The starting design is an antibody Fv directed against the bacterial protein YagA.

Target: MAIQSLQFRNGSVSLGDVFVSSWGYEQTNTYFYQVIALRGKKTAVLRRIAAQQVKADSAMSGELKPVLNDFKGEPVTRRICENHEHPSVSIDEYEQAYKTDPNESHFYSTGADRLLRPARGV

Starting design: VH: QVQLVQSGAEVKKPGASVKVSCKASGYDLDNDWFHWVRQAPGQGLEWMGRILYNDGETKYAPRLQDRVTMTRDTSTSTVYMELSSLRSEDTAVYYCARLNAGFPDYWGQGTTVTVSS VL: DVVMTQSPLSLPVTLGQPASISCKSSQSLVDENGNTRLNWFQQRPGQSPRRLIYWASKRDSGVPDRFSGSGSGTDFTLKISRVEAEDVGVYYCMQFVQHPYTFGQGTRLEIK

Predicted starting complex, target first:
């Protein structure tokens, strides 16, 4: 019988749950991941899923929602972290994802010019 | 306040192994990637590898891959680096570090390993 | 491996004057999302390294604003607008676009 849910001190993680990451510096990359399997007591298998723009704030920025079951990458297997406000996983050292409501929208921006400003030195 | 405290200095003979510990305190280590970086006397920094604390996934520098092992013990909030088949060229200060972008970096105080015949 | 080349290797500077350190990579450090994967570190005498800059230009929390990073692609610069005595040490760039991560040779900053 496949594991349907795992319980942690900061929440539950179930099959089909969505995780979101927000990362980058001169741009905000927002990626969504969906739990496709649970293993053992603390492990999830996640795949990246598509995002749909639901609001444009400018030509280069707006808000995204996940598109469930529209998988865009290879699975990653990660142990769920339970020490934060929400269950979370480390995709890589620069990208952490946390459990989110699939109906919640999330900010994004693209390019080196976050608000269409010319590039400048610091 | 977050601290990374490393084990003490080691003197080893060629062919031996050394295991350096790095204990974190002041916060929980979930989602943390830990790096090991070494510095030979009078030389620059050399990246040895990294470990994801939560699940133990590792990546090693190819030049060290056959001799280095990184592990962690979640019950003691500790990561380890073990280097086998030691050579005089492995004489260095060994640092553990948490380098996640967007978060403050933390470094251990360094562990001097001396390999001499 | 990505080769990181720093210049100068030794940089004597008058207190209160600007300093500039160059770092060049053997290949682009820009990832598939347009992020530049370069760090700058400072190592004061007798101390562990400390990150100053990540993503090529983002100053870490607590790093004085006299430090700034710039550049893209393969050419990067760390600038100190007004060198202070506490800035003495060795400065390293590091790429984290691919494994193994690699450092430049270091630039030793000294007060004249």
């Amino acid at each position: 019988m496949a594991i349907q849910s795992l319980q942690f001190r900061n929440g539950s993680v179930s099959l089909g749950d969505v995780f979101v990451s927000s990362w980058g510096y001169e741009q905000t990359n927002t990626y969504f991941y969906q739990v496709i399997a649970l293993r053992g007591k603390k492990t999830a298998v996640l795949r990246r899923i598509a995002a749909q723009q639901v609001k444009a704030d400018s030509a280069m920025s707006g808000e995204l929602k996940p598109v469930l079951n529209d998988f865009k990458g290879e699975p990653v297997t990660r142990r769920i972290c339970e020490n934060h406000e929400h269950p979370s996983v480390s995709i890589d050292e620069y990208e952490q994802a946390y459990k989110t409501d699939p109906n919640e929208s999330h900010f994004y921006s693209t390019g080196a010019d976050r608000l269409l400003r010319p590039a400048r030195g610091v | 306040q977050v601290q990374l405290v490393q084990s003490g200095a080691e003197v080893k003979k060629p062919g031996a192994s050394v295991k350096v510990s790095c204990k974190a305190s002041g916060y929980d280590l979930d989602n943390d990637w830990f790096h090991w970086v070494r510095q030979a006397p009078g030389q620059g920094l050399e990246w040895m590898g990294r470990i994801l604390y939560n699940d133990g996934e590792t990546k090693y520098a190819p030049r060290l891959q056959d001799r280095v092992t990184m592990t962690r013990d979640t019950s003691t909030s500790t990561v380890y680096m073990e280097l086998s088949s030691l050579r005089s060229e492995d004489t260095a200060v060994y640092y553990c570090a948490r380098l996640n972008a967007g978060f403050p970096d933390y470094w251990g105080q360094g562990t001097t390993v001396t390999v001499s015949s | 491996d990505v080769v990181m080349t720093q210049s100068p290797l030794s940089l004597p500077v008058t207190l209160g004057q600007p300093a500039s350190i160059s770092c060049k990579s053997s290949q682009s450090l820009v990832d598939e999302n347009g992020n530049t994967r370069l760090n700058w570190f400072q190592q004061r005498p007798g101390q562990s390294p400390r990150r100053l800059i990540y993503w090529a230009s983002k100053r870490d929390s607590g790093v004085p604003d006299r430090f700034s990073g710039s550049g893209s692609g393969t050419d990067f610069t760390l600038k100190i607008s007004r060198v202070e005595a506490e800035d003495v040490g060795v400065y390293y760039c590091m790429q984290f676009v691919q494994h193994p991560y690699t450092f430049g040779q270091g630039t030793r900053l000294e007060i004249k």

Nothing here is measured: all structures and effects on binding are computed. Residues are numbered sequentially along each chain shown, with H: marking the heavy chain, L: the light chain and no prefix the target.

The heavy chain lies across strands and loops of YagA. H:N31 rests against V89 and S90, and H:E57 pairs with R78. H:W33 and H:R50 meet the acidic D92 and E93, while H:H35 and L:Y101 hydrogen-bond to E93. The light chain also holds Y94 with L:R37 and L:W55, and reaches residues from W23 to Y31. This is the initial working design, against which replacements are judged until a better variant succeeds it.

## Design 1: H:N54

The variant with N to E at position H:54 probably binds as strongly as the working design. This CDR-H2 residue already lies against R79, and glutamate adds a salt bridge. Lost packing elsewhere, including H:N31 on V89, may offset it. Asparagine stays.

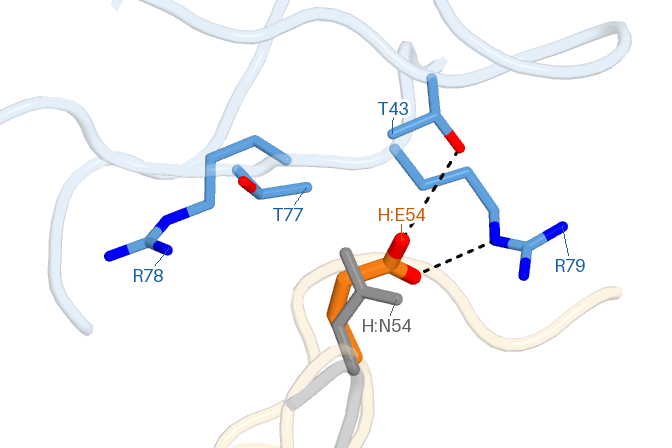
N (gray) to E (orange) at H:54, the old binder overlaid on the new pose, with target R78 and R79 in blue. These views use one predicted model apiece and draw its polar contacts as dashes; the discussion ignores those that don't recur across predictions.

## Design 2: H:N100

Consider N to Y at position H:100, which is predicted to leave binding about the same. In CDR-H3, asparagine only grazes E93 and Q96, whereas tyrosine settles against E93. The added contact brings no evident advantage and is not kept.

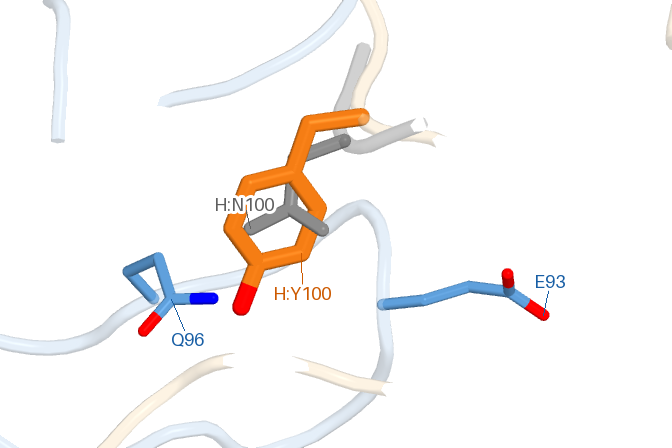
N to Y at H:100, with target E93 and Q96.

## Design 3: L:W55

With W to L at position L:55, the modelled variant seems to bind less strongly than the working design. The CDR-L2 tryptophan covers G24, Y25 and Y94. The leucine variant cannot be placed reliably, so a need for the broad ring is only an inference. Tryptophan stays.

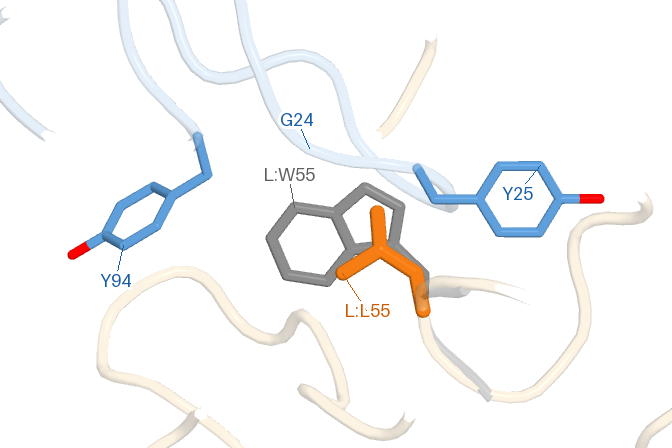
W to L at L:55, overlaid on the earlier pose, with target G24, Y25 and Y94.

## Design 4: H:W33

The variant with W to F at position H:33 is expected to bind about as strongly. Phenylalanine loses this CDR-H1 residue's hydrogen bond to S90 but lies against S90, D92 and E93. H:N31 gains hydrogen bonds to H84 and S90, while H:R50 loses its salt bridge to D92. Either aromatic ring apparently serves, and tryptophan is retained.

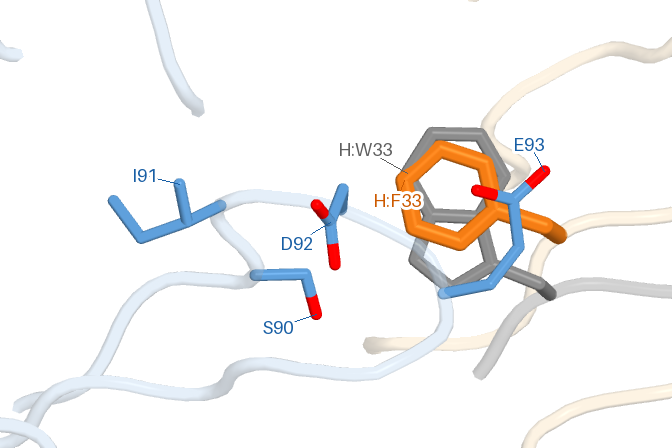
W to F at H:33, with target S90, D92 and E93.

## Design 5: H:D30

Take D to L at position H:30, which leaves predicted binding much as it is. Both side chains rest on C81 from CDR-H1, suggesting that this contact depends little on charge. Aspartate remains.

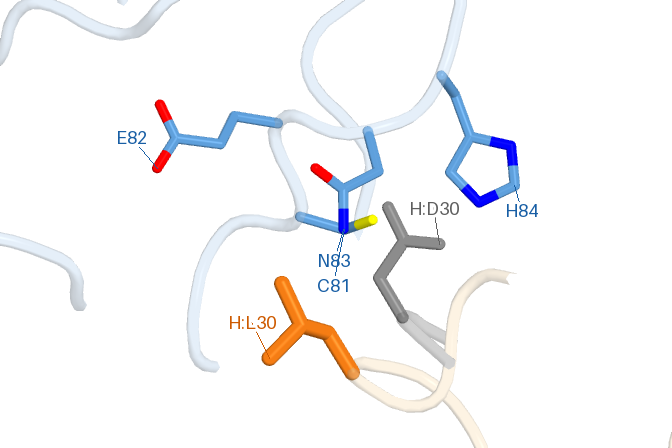
D to L at H:30, with target C81, N83 and H84.

## Design 6: L:F96

With F to N at position L:96, computed binding seems about as strong as before. The CDR-L3 phenylalanine has no consistent contact at this stage, while asparagine touches Y94 and hydrogen-bonds to it. The cost of taking an amide out of water may cancel the gain. The replacement is set aside.

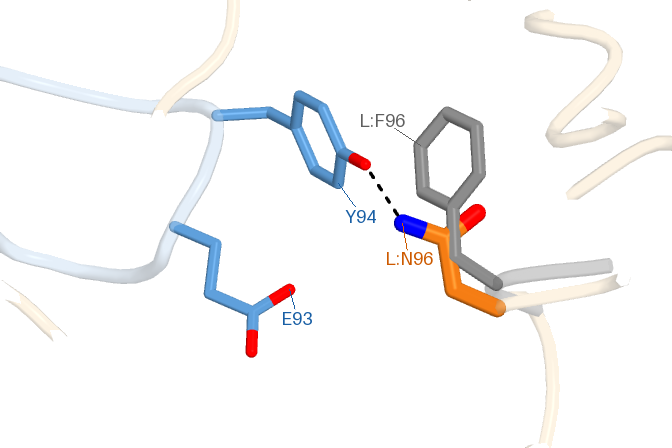
F to N at L:96, with target E93 and Y94.

## Design 7: H:N31

The variant with N to M at position H:31 is predicted to bind far more strongly. Asparagine in CDR-H1 meets V89 and S90; methionine reaches C81, H84, S88 and Q96 as well. Its long, flexible, nonpolar side chain probably fills this patch more completely. H:D55 also comes against R78 and hydrogen-bonds to the R79 backbone. This becomes the working design.

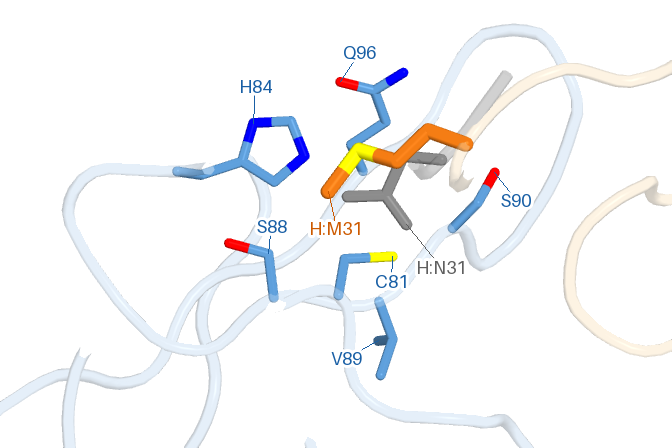
N to M at H:31, with target C81, H84, S88, V89, S90 and Q96.

## Design 8: H:H35

Consider H to N at position H:35, which improves predicted binding. Both residues hydrogen-bond to E93 from the end of CDR-H1, so the contacts alone do not explain the gain. The smaller amide may make that bond with less crowding. Asparagine is carried forward alongside H:M31.

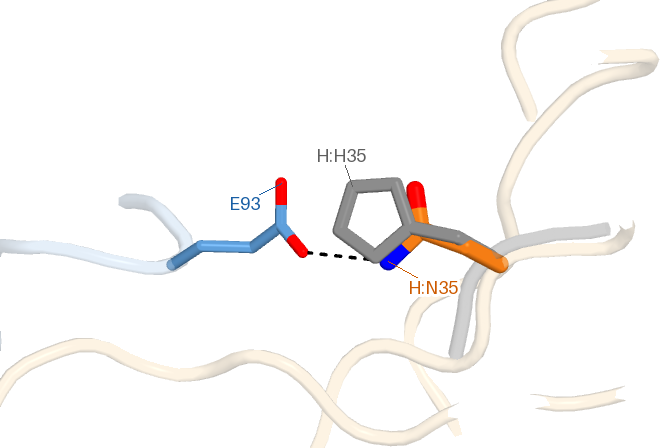
H to N at H:35, with target E93.

## Design 9: H:W33

With W to E at position H:33, the modelled variant seems to bind far less strongly, and its placement on the target is uncertain. Tryptophan hydrogen-bonds to S90 and covers D92 and E93. Glutamate removes the ring and would put a negative charge beside those acids, where repulsion is likely. Tryptophan stays.

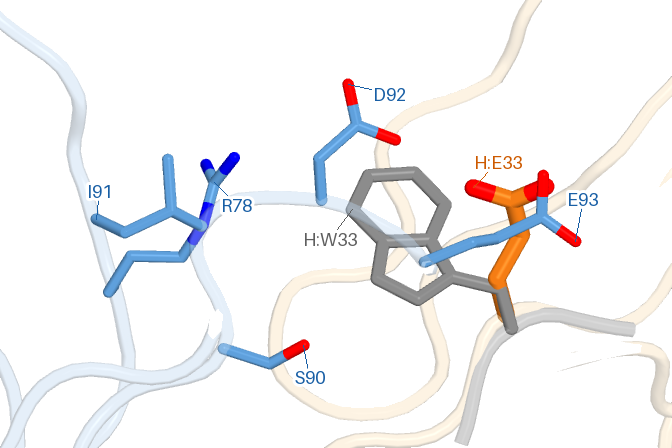
W to E at H:33, overlaid on the earlier pose, with target S90, D92 and E93.

## Design 10: H:E57

The variant with E to S at position H:57 is expected to bind less strongly. The CDR-H2 glutamate forms a salt bridge with R78, whereas the short, neutral serine scarcely reaches T77 or R78. H:L52 also loses its contact with R78. New packing elsewhere apparently fails to compensate, and glutamate is retained.

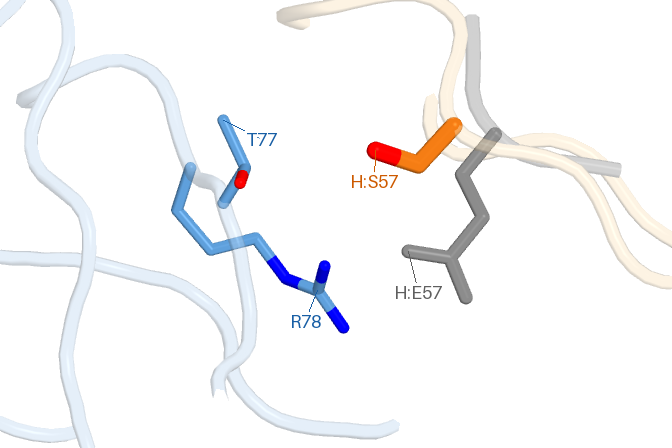
E to S at H:57, with target T77 and R78.

## Design 11: H:L99

Now take L to F at position H:99, which worsens predicted binding. Leucine in CDR-H3 lightly brushes E93 and Y94, and phenylalanine only E93. Such marginal contacts explain little, though the larger ring might disturb the loop. Leucine remains.

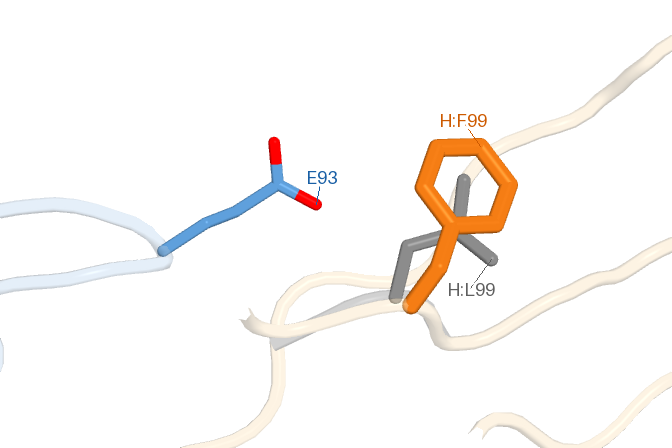
L to F at H:99, with target E93.

## Design 12: L:E32

With E to A at position L:32, computed binding seems far weaker than in the working design. The CDR-L1 glutamate just skims Y31 and R48, and alanine makes no lasting contact. The contacts do not account for so large an effect, although longer-range attraction to R48 may contribute. Glutamate stays.

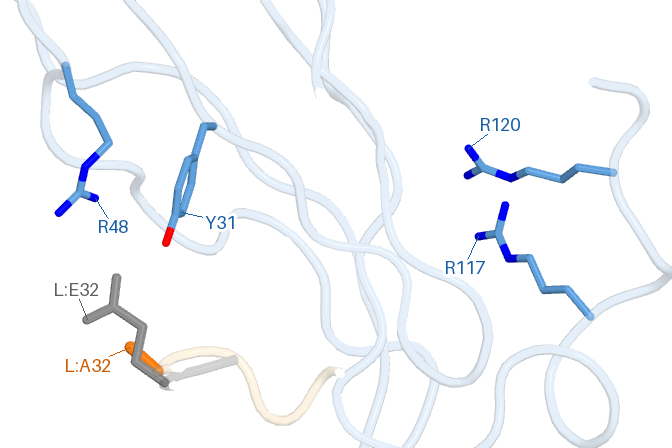
E to A at L:32, with target Y31, R48, R117 and R120.

## Design 13: L:F96

The variant with F to W at position L:96 is predicted to bind more strongly. In the current working design, phenylalanine does lie against Y94. Tryptophan keeps that contact, and H:F103 newly meets Q96. Since asparagine makes little difference in the earlier background, the benefit may come from the broad indole in particular. This becomes the working design.

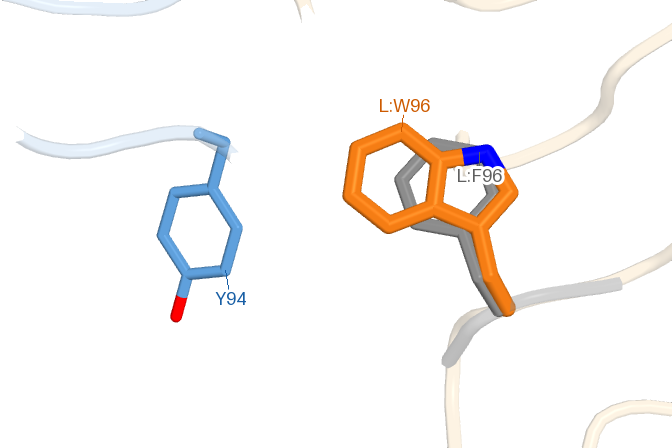
F to W at L:96, with target Y94.

## Design 14: H:N35

Consider N to K at position H:35, which weakens modelled binding. Lysine exchanges the hydrogen bond to E93 for a salt bridge, but hydrogen bonds from H:D30 to H84 and from H:N54 to R79 disappear. H:R50 already pairs with E93, so another long cation may crowd the site. Asparagine is retained.

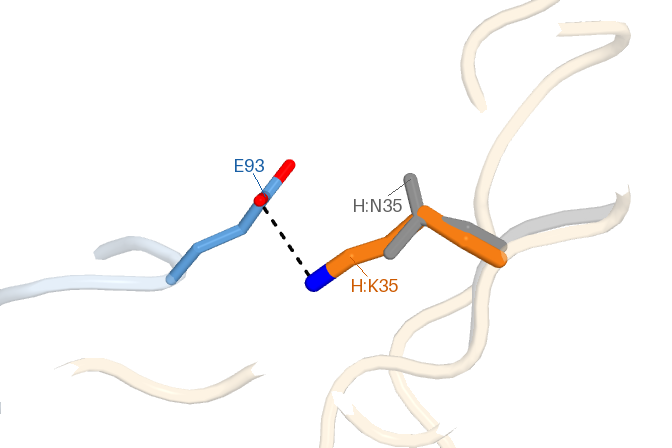
N to K at H:35, with target E93.

## Design 15: H:M31

With M to N at position H:31, restoring the starting residue, the modelled variant seems to bind less strongly. Asparagine adds hydrogen bonds to S88, Q96 and the S90 backbone, but gives up packing against H84, S88 and V89. As in design 7, filling this patch appears to matter more than polar bonding. Methionine stays.

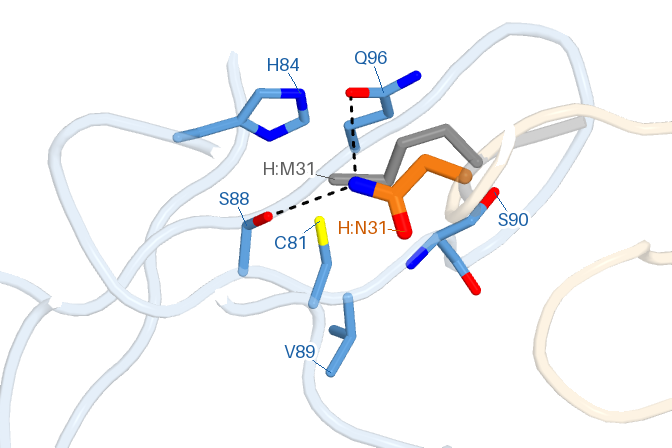
M to N at H:31, with target C81, H84, S88, V89, S90 and Q96.

## What YagA wants from a binder

Design 13 ranks highest in the series and is predicted to bind far more strongly than the start. It carries N to M at H:31, H to N at H:35 and F to W at L:96.

Final design: VH: QVQLVQSGAEVKKPGASVKVSCKASGYDLDMDWFNWVRQAPGQGLEWMGRILYNDGETKYAPRLQDRVTMTRDTSTSTVYMELSSLRSEDTAVYYCARLNAGFPDYWGQGTTVTVSS VL: DVVMTQSPLSLPVTLGQPASISCKSSQSLVDENGNTRLNWFQQRPGQSPRRLIYWASKRDSGVPDRFSGSGSGTDFTLKISRVEAEDVGVYYCMQWVQHPYTFGQGTRLEIK

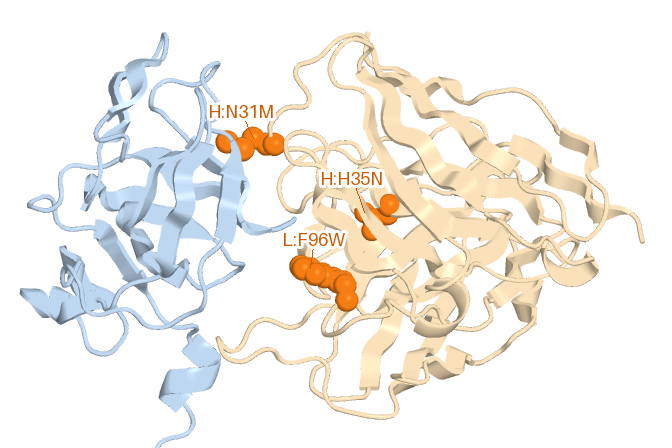
The final complex, with YagA pale blue, the binder pale orange and side chains that differ from the start as orange spheres.

The predictions favor broad packing surfaces: methionine at H:31 for the patch around C81 and V89, tryptophan at L:96 against Y94, and tryptophan at L:55 across Y25 and Y94. Around D92 and E93, they favor an aromatic ring at H:33 and a small, neutral hydrogen-bond donor at H:35, beside the salt bridges of H:R50, which is never varied. They also favor glutamate at H:57, facing R78, and at L:32, despite its slight contact.

The same predictions argue against an acid at H:33, lysine at H:35, phenylalanine at H:99, and trimming H:E57, L:E32 or L:W55. Positions H:30, H:54 and H:100 tolerate the replacements tried. An added salt bridge or hydrogen bond is not in itself a reason to expect stronger binding to this surface.